The binder covers a largely helical surface of a polyprotein from Oomycota, possibly a single domain of it. This surface runs from an N-terminal loop along a mostly nonpolar helical face to a polar patch and a neighboring helix.

Target sequence: MIRNARSAAEAWHTLKEFCVKSNLHNRVQLRKQLHEFRMGSGDYLMEHFMRFDDNCLKLAAVGDEVADDEKLVILLGSLSSDYDSMVKIIEAKGSVNVFEAKELLHREFESICHDLARSLAPAT

The starting design is a two-helix minibinder of 64 residues: SELEFNMKRLKRLYKIFEERMAKGDEAIENPENLTEEELEQMMADLMETSMEIQITELIIIALL

Predicted starting complex, target first:
């Protein structure tokens, strides 16, 4: 027999709030990792895309699914400065989805690789 | 895969957690019919599920 109904309700609600807050901490850490995720200057673009997608999948698994428009913003912000010109083009278009953005970025990667290969060729 | 296994487990655990919250919320609406033992058990069950959720989330983070 519960002697104090108010005390029982307070205990239950306090425990619920504690449990919910504790569960939320891990989502915040995953979200922080996604927003701090950065491409290194030596990283391959396609490997960066795979790691980005894996992080979004991990967030979905903990109930924090990233909206498609937010994915685009985070993805563009995660790139090295080598892609700044293409990022500005994508932003100016205003209606590019994540899939289209990845295609444009891949074309920029190919251009960068071509220019690097030419600059490393032996001088005649 | 280990990641897929833990993702499925996490979805199931959150469903159980929500069900246990709802059961407890209903029970405290009529506390005259609730024993101290029953309250303690509801609280222990919720805490157990919360701990399993946190452990599973940490496993998923480690697989990143």
């Amino acid at each position: 027999m519960i002697r104090n109904a108010r005390s029982a309700a307070e205990a239950w609600h306090t425990l619920k709030e504690f449990c919910v807050k504790s569960n939320l901490h891990n989502r915040v850490q995953l979200r922080k990792q996604l927003h701090e995720f950065r491409m290194g200057s030596g990283d391959y673009l396609m490997e960066h895309f795979m790691r980005f997608d894996d992080n979004c999948l991990k967030l979905a698994a903990v109930g924090d699914e990233v909206a498609d428009d937010e994915k685009l913003v985070i993805l563009l912000g995660s790139l090295s400065s080598d892609y700044d010109s293409m990022v500005k083009i994508i932003e100016a278009k205003g209606s590019v989805n994540v899939f289209e953005a990845k295609e444009l970025l891949h074309r920029e990667f190919e251009s960068i690789c071509h220019d690097l290969a030419r600059s490393l060729a032996p001088a005649t | 895969s280990e990641l897929e296994f833990n993702m499925k487990r996490l979805k199931r655990l959150y469903k159980i957690f929500e069900e246990r919250m709802a059961k407890g919320d209903e029970a405290i609406e009529n506390p005259e019919n609730l024993t101290e033992e029953e309250l303690e058990q509801m609280m222990a069950d919720l805490m157990e599920t919360s701990m399993e959720i946190q452990i599973t989330e940490l496993i998923i983070i480690a697989l990143l």

Every statement about binding rests on a computed assessment of a modelled structure, and nothing here is measured. Each step alters the current lead, the best design so far.

## Step 1: E36F

Problem: What does E36F do in binder helix 2?

Solution: It is predicted to impair binding severely. E36 rests against target I2, whereas the variant cannot be placed reliably, so no new contacts explain the loss.

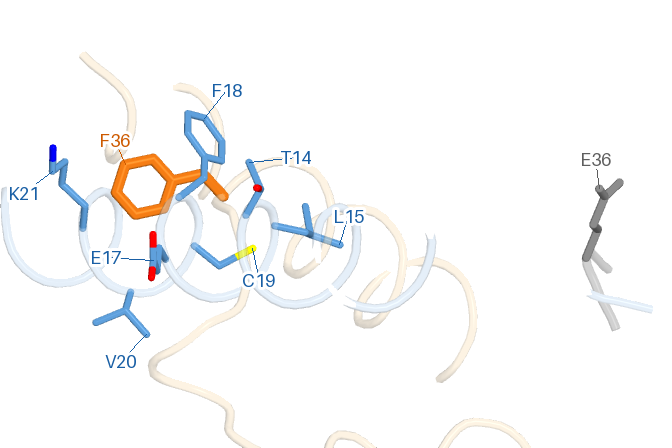
E36F overlaid on the earlier pose, with the old side chain gray, the new one orange and target residues, including L15, F18 and C19, blue. Only one of the repeated predictions is pictured each time, with dashes for its possible hydrogen bonds; the text goes by what most predictions agree on, which may be fewer bonds.

## Step 2: E36Q

Problem: How does E36Q fare at the same site?

Solution: Predicted binding is about the same, and E36 stays. Glutamine still touches target I2, suggesting that this contact needs no charge. Elsewhere, binder Y14 gains contacts while M7 and L10 lose theirs.

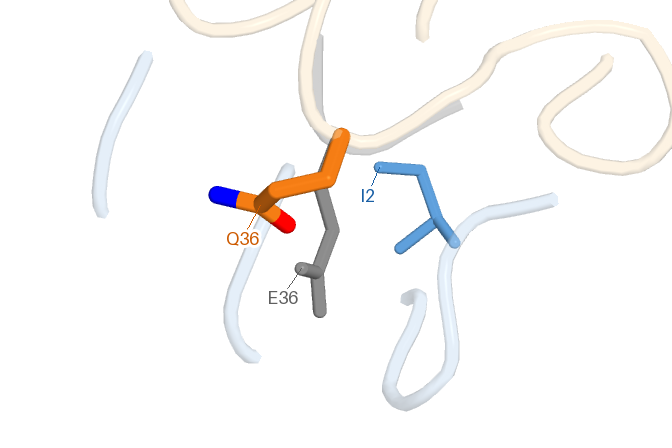
E36Q beside target I2, with the old binder overlaid on the new pose.

## Step 3: G24M

Problem: What follows from G24M in binder helix 1?

Solution: The variant is a far poorer predicted binder. Glycine only grazes target W12, and methionine yields no dependable model. There may be no room for a side chain beside the indole ring.

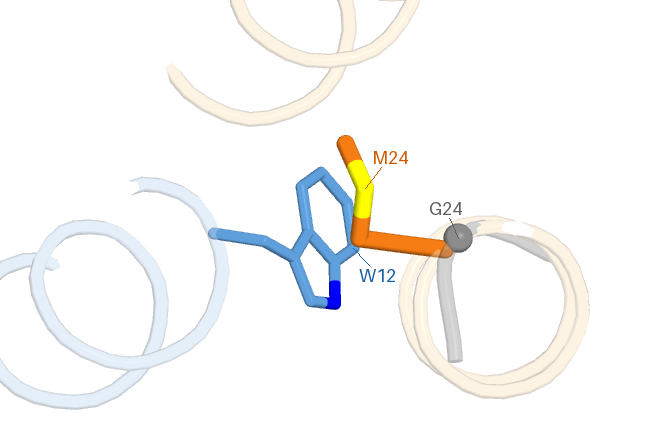
G24M overlaid on the earlier pose near target W12.

## Step 4: D25N

Problem: How does D25N in helix 1 compare?

Solution: It is predicted to be tolerated, without gain, and is not kept. Asparagine preserves the hydrogen bond to target W12 and replaces the salt bridge to target K16 with a hydrogen bond, apparently a fair exchange.

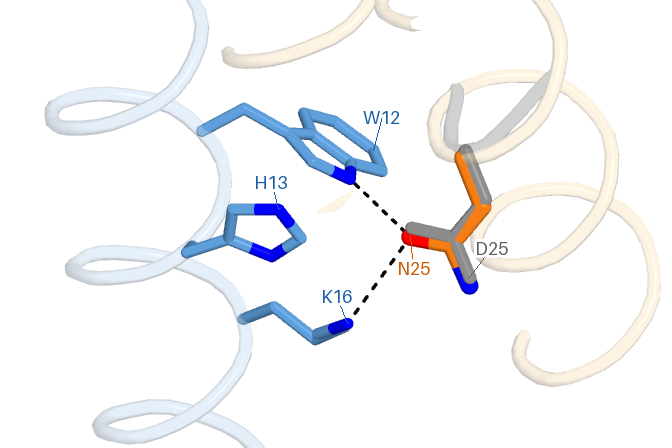
D25N in overlay with target W12, H13 and K16.

## Step 5: P31V

Problem: What does P31V do in the loop between the binder's helices?

Solution: It is predicted to improve binding and enters the current lead. Proline contacts target A5, while valine reaches both A5 and I2, and binder I28 gains target A8. The branched side chain probably covers this nonpolar patch more fully.

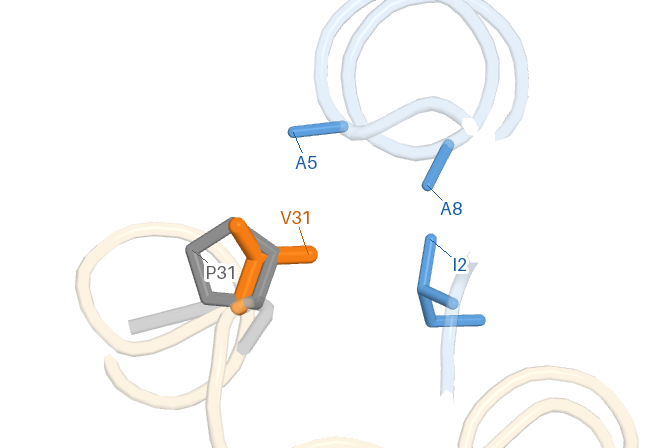
P31V with target I2, A5 and A8.

## Step 6: F17I

Problem: How does F17I in helix 1 fare?

Solution: Predicted binding is weaker. The phenyl ring lies against target C19 and V20, but isoleucine holds no consistent contact. Though also hydrophobic, it is probably too short.

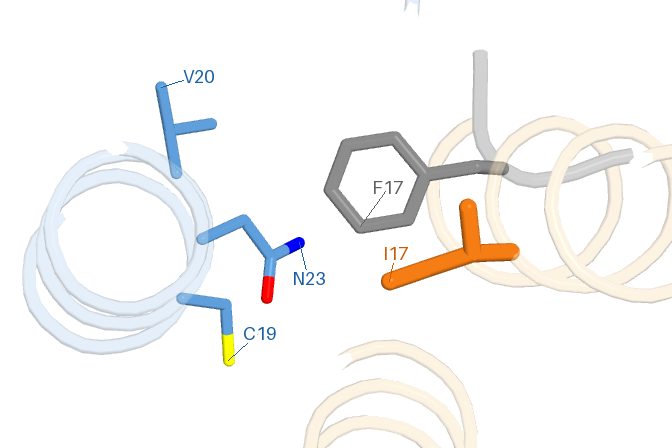
F17I with target C19, V20 and N23.

## Step 7: I53Y

Problem: What is the effect of I53Y in helix 2?

Solution: It is predicted to be very damaging. Isoleucine just brushes target N23, and the tyrosine variant has no trustworthy placement. Crowding by the larger ring is a possible cause.

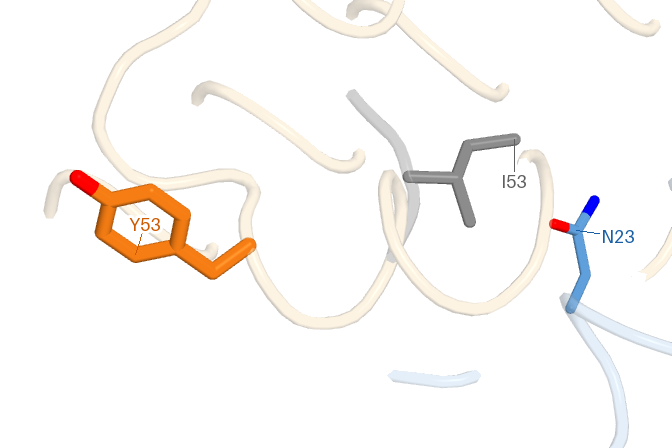
I53Y overlaid on the earlier pose near target N23.

## Step 8: F17D

Problem: What happens with F17D in helix 1?

Solution: The variant is expected to be a weaker binder. Aspartate loses the ring's contacts with target C19 and V20, although binder L3 gains target K58. As with isoleucine, lost reach is the likely reason.

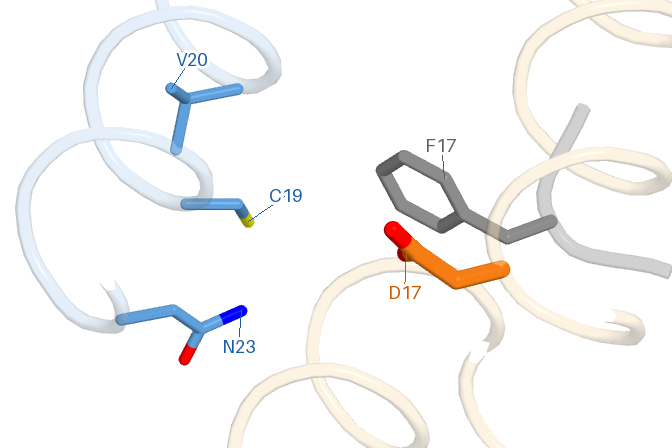
F17D with target C19, V20 and N23.

## Step 9: I60F

Problem: How does I60F, late in helix 2, compare?

Solution: Predicted binding is much weaker. Isoleucine skims target K58 and A61, and with phenylalanine no convincing complex emerges. A lightly touching position may still lack space for a ring.

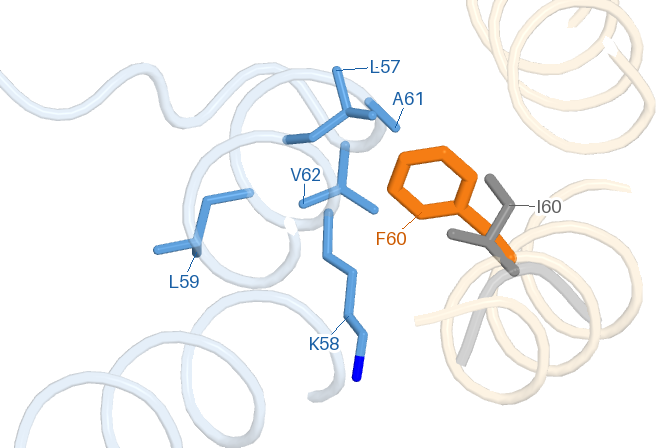
I60F overlaid on the earlier pose near target K58, A61 and V62.

## Step 10: L39F

Problem: What does L39F do in helix 2?

Solution: It is predicted to be advantageous and joins P31V in the current lead. Leucine contacts target I2 and A8, whereas phenylalanine keeps only A8. The benefit may be indirect: binder E36 and E57 gain salt bridges to target R3 and R27, respectively, and binder Q54 gains a backbone hydrogen bond to target N26.

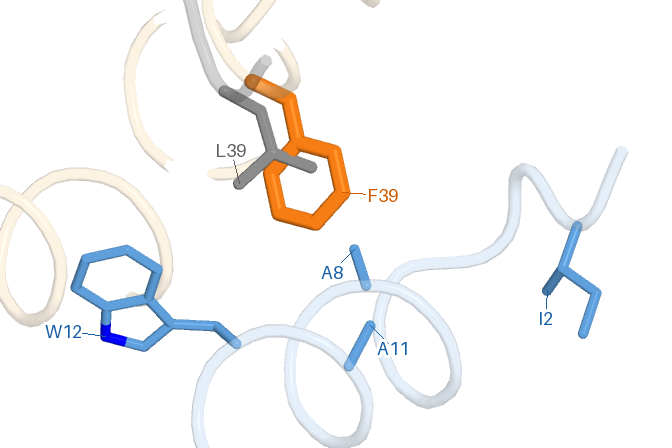
L39F with target I2, A8, A11 and W12.

## Step 11: E57Q

Problem: What follows from E57Q in helix 2?

Solution: The variant is a poorer predicted binder. Glutamine retains the hydrogen bond to target N26 and adds one to the backbone of N23, but loses the salt bridge to R27. The negative charge seems worth more than the added bond.

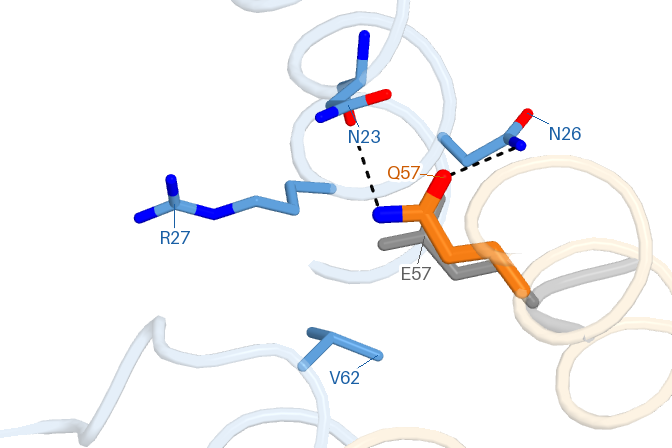
E57Q in overlay with target N23, N26, R27 and V62.

## Step 12: L58M

Problem: How does L58M in helix 2 fare?

Solution: It is predicted to impair binding. Leucine sits against target N26, while methionine finds no lasting partner. Binder Q54 also loses its bond to N26, and I60 its contact with target V62, so leucine may steady this region.

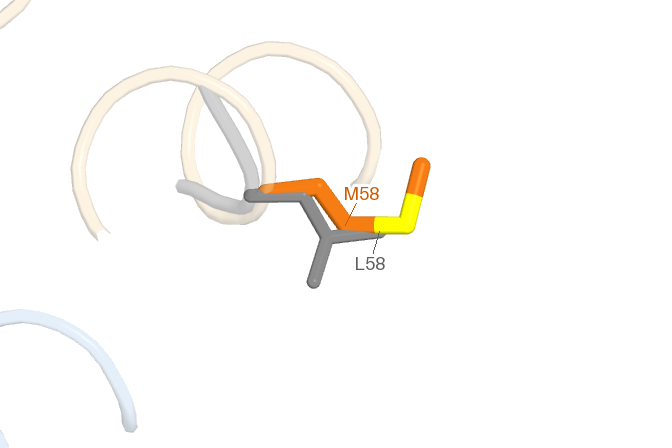
L58M in overlay, with no target residue near enough to draw.

## Step 13: E36Q

Problem: What does E36Q do alongside P31V+L39F?

Solution: Predicted binding is now weaker. In the current lead, E36 forms a salt bridge with target R3, whereas glutamine only grazes target M1 and I2. Step 2 has no such bridge to lose, which likely explains why one substitution has two outcomes.

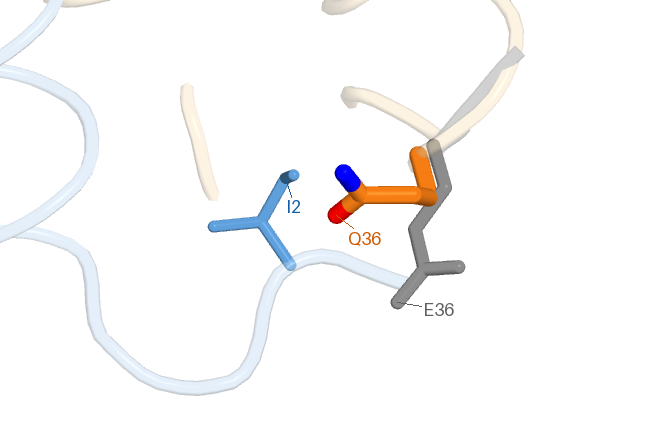
E36Q in overlay with target I2.

## Step 14: M21I

Problem: What is the effect of M21I in helix 1?

Solution: A weaker binder is expected. Both side chains lean on target K16, so the contacts do not explain the difference.

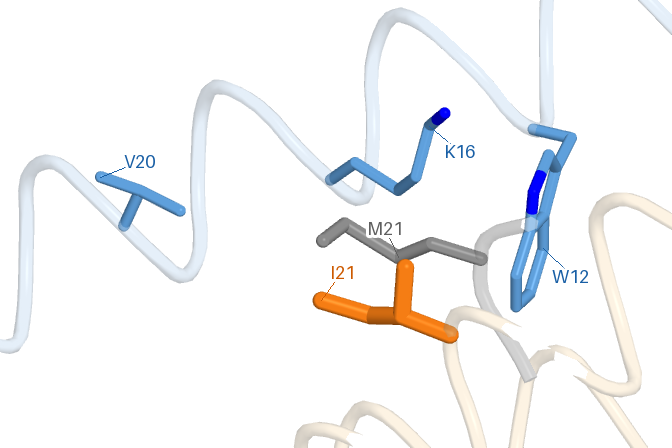
M21I with target W12, K16 and V20.

## Step 15: M7Q

Problem: How does M7Q, early in helix 1, compare?

Solution: Predicted binding is stronger, and the current lead takes on M7Q. Methionine simply touches target A61, while glutamine hydrogen-bonds to its backbone, plausibly fixing this end more precisely. Binder L64 also gains A61, and F17 gains target N23.

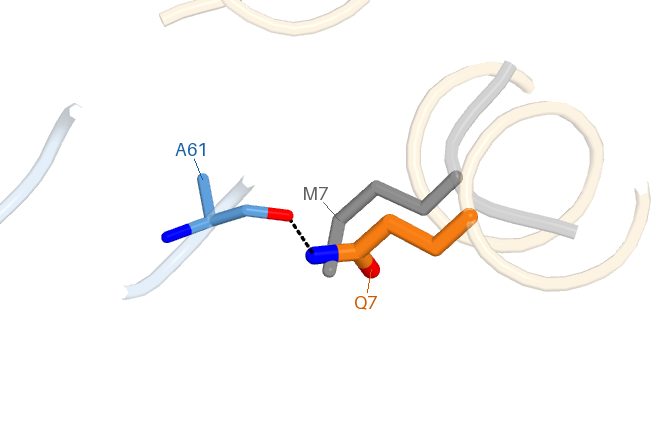
M7Q with target A61.

## Step 16: S50V

Problem: What happens with S50V in helix 2?

Solution: It is predicted to be damaging. Serine touches target C19 and hydrogen-bonds to N23. Valine contacts target C19, S22 and N23 but has no hydroxyl, and its added packing apparently cannot replace the bond.

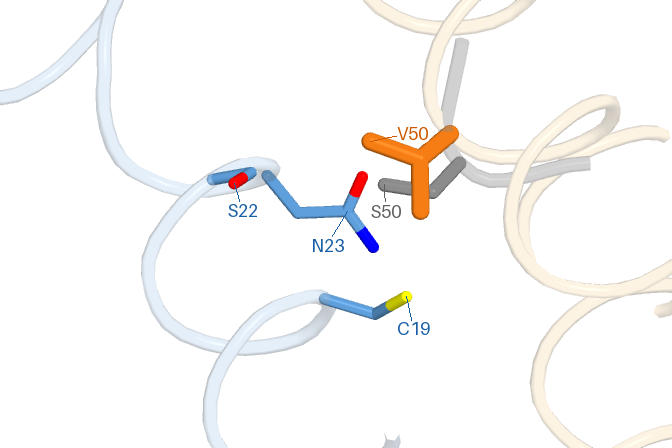
S50V with target C19, S22 and N23.

## Step 17: M21Y

Problem: What does M21Y do in helix 1?

Solution: Predicted binding hardly changes, so M21 stays. Tyrosine maintains the contact with target K16. Together with step 14, this hints that longer side chains suit the site better than β-branched isoleucine.

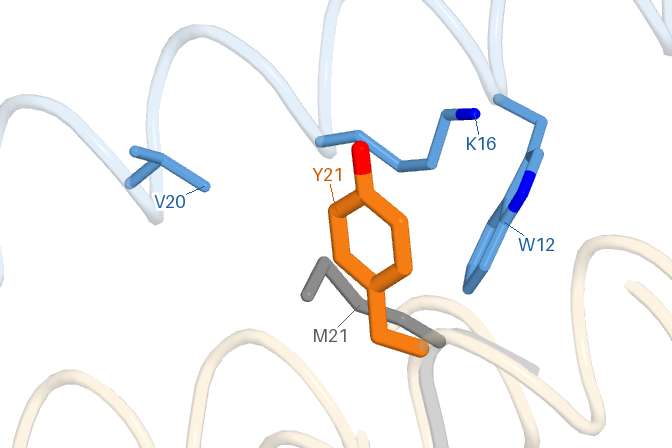
M21Y with target W12, K16 and V20.

## Step 18: M47I

Problem: How does M47I in helix 2 fare?

Solution: It is predicted to be neutral and is not adopted. Both residues meet target L15, which seems to accept either hydrophobic shape.

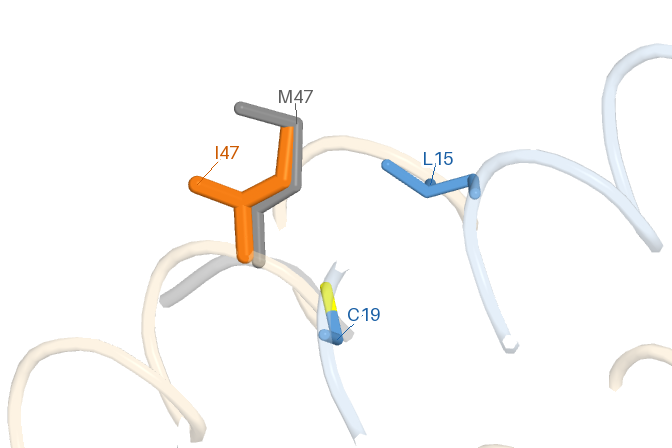
M47I with target L15 and C19.

## Step 19: I28W

Problem: What follows from I28W in helix 1?

Solution: The variant is a comparable predicted binder, and I28 stays. Both residues cover target A8, A9 and W12. Binder F39 gains W12, but M42 loses it and V31 loses target I2 and A5, so the changes may offset one another.

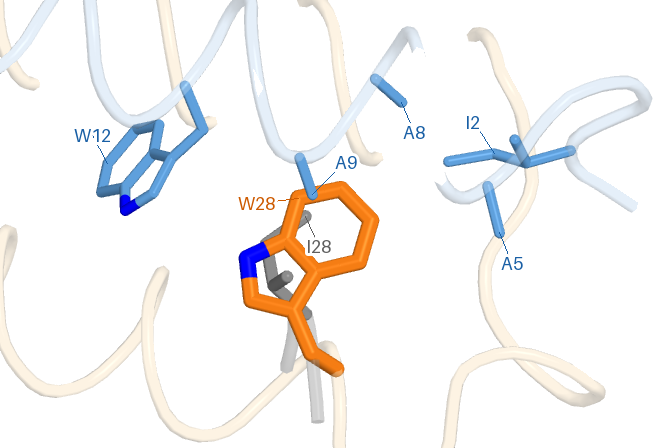
I28W with target I2, A5, A8, A9 and W12.

## The resulting design

The best design overall carries M7Q+P31V+L39F. Its interface is modelled with confidence, and it is a far better predicted binder than the starting design.

Final sequence: SELEFNQKRLKRLYKIFEERMAKGDEAIENVENLTEEEFEQMMADLMETSMEIQITELIIIALL

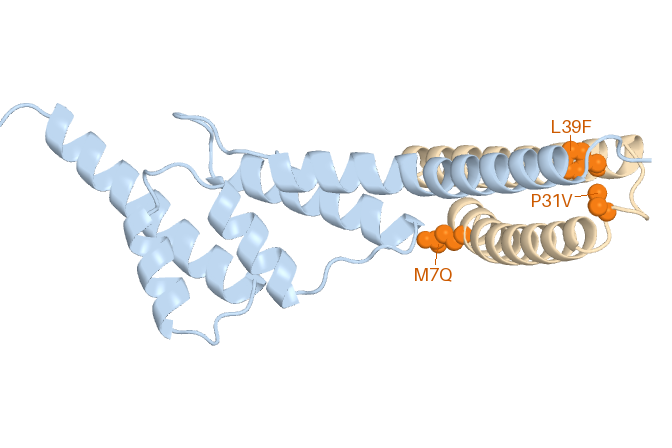
The whole final complex, with the target pale blue, the binder pale orange and the side chains of M7Q+P31V+L39F as orange spheres.

## What the target wants

The predictions favor hydrophobic cover from the target's N-terminal loop along its first helix. Binder V31 and F39 lie over target I2, A5 and A8, while binder I28, M43 and L46 surround target W12. Position 17 does best, among the residues tried, with phenylalanine reaching target C19 and V20. Positions 21, 28 and 47 each tolerate another bulky side chain.

Around this core, the predictions favor specific polar partners: glutamates at 36 and 57 for target R3 and R27, serine at 50 for target N23, and glutamine at 7 for the backbone of target A61. Position 25 accepts aspartate or asparagine.

They argue against added bulk at the lightly touching positions 24, 53 and 60, phenylalanine at 36, isoleucine at 21 and methionine in place of L58. They also disfavor shortening F17, trading S50 for valine, or neutralizing either glutamate once it pairs with its arginine.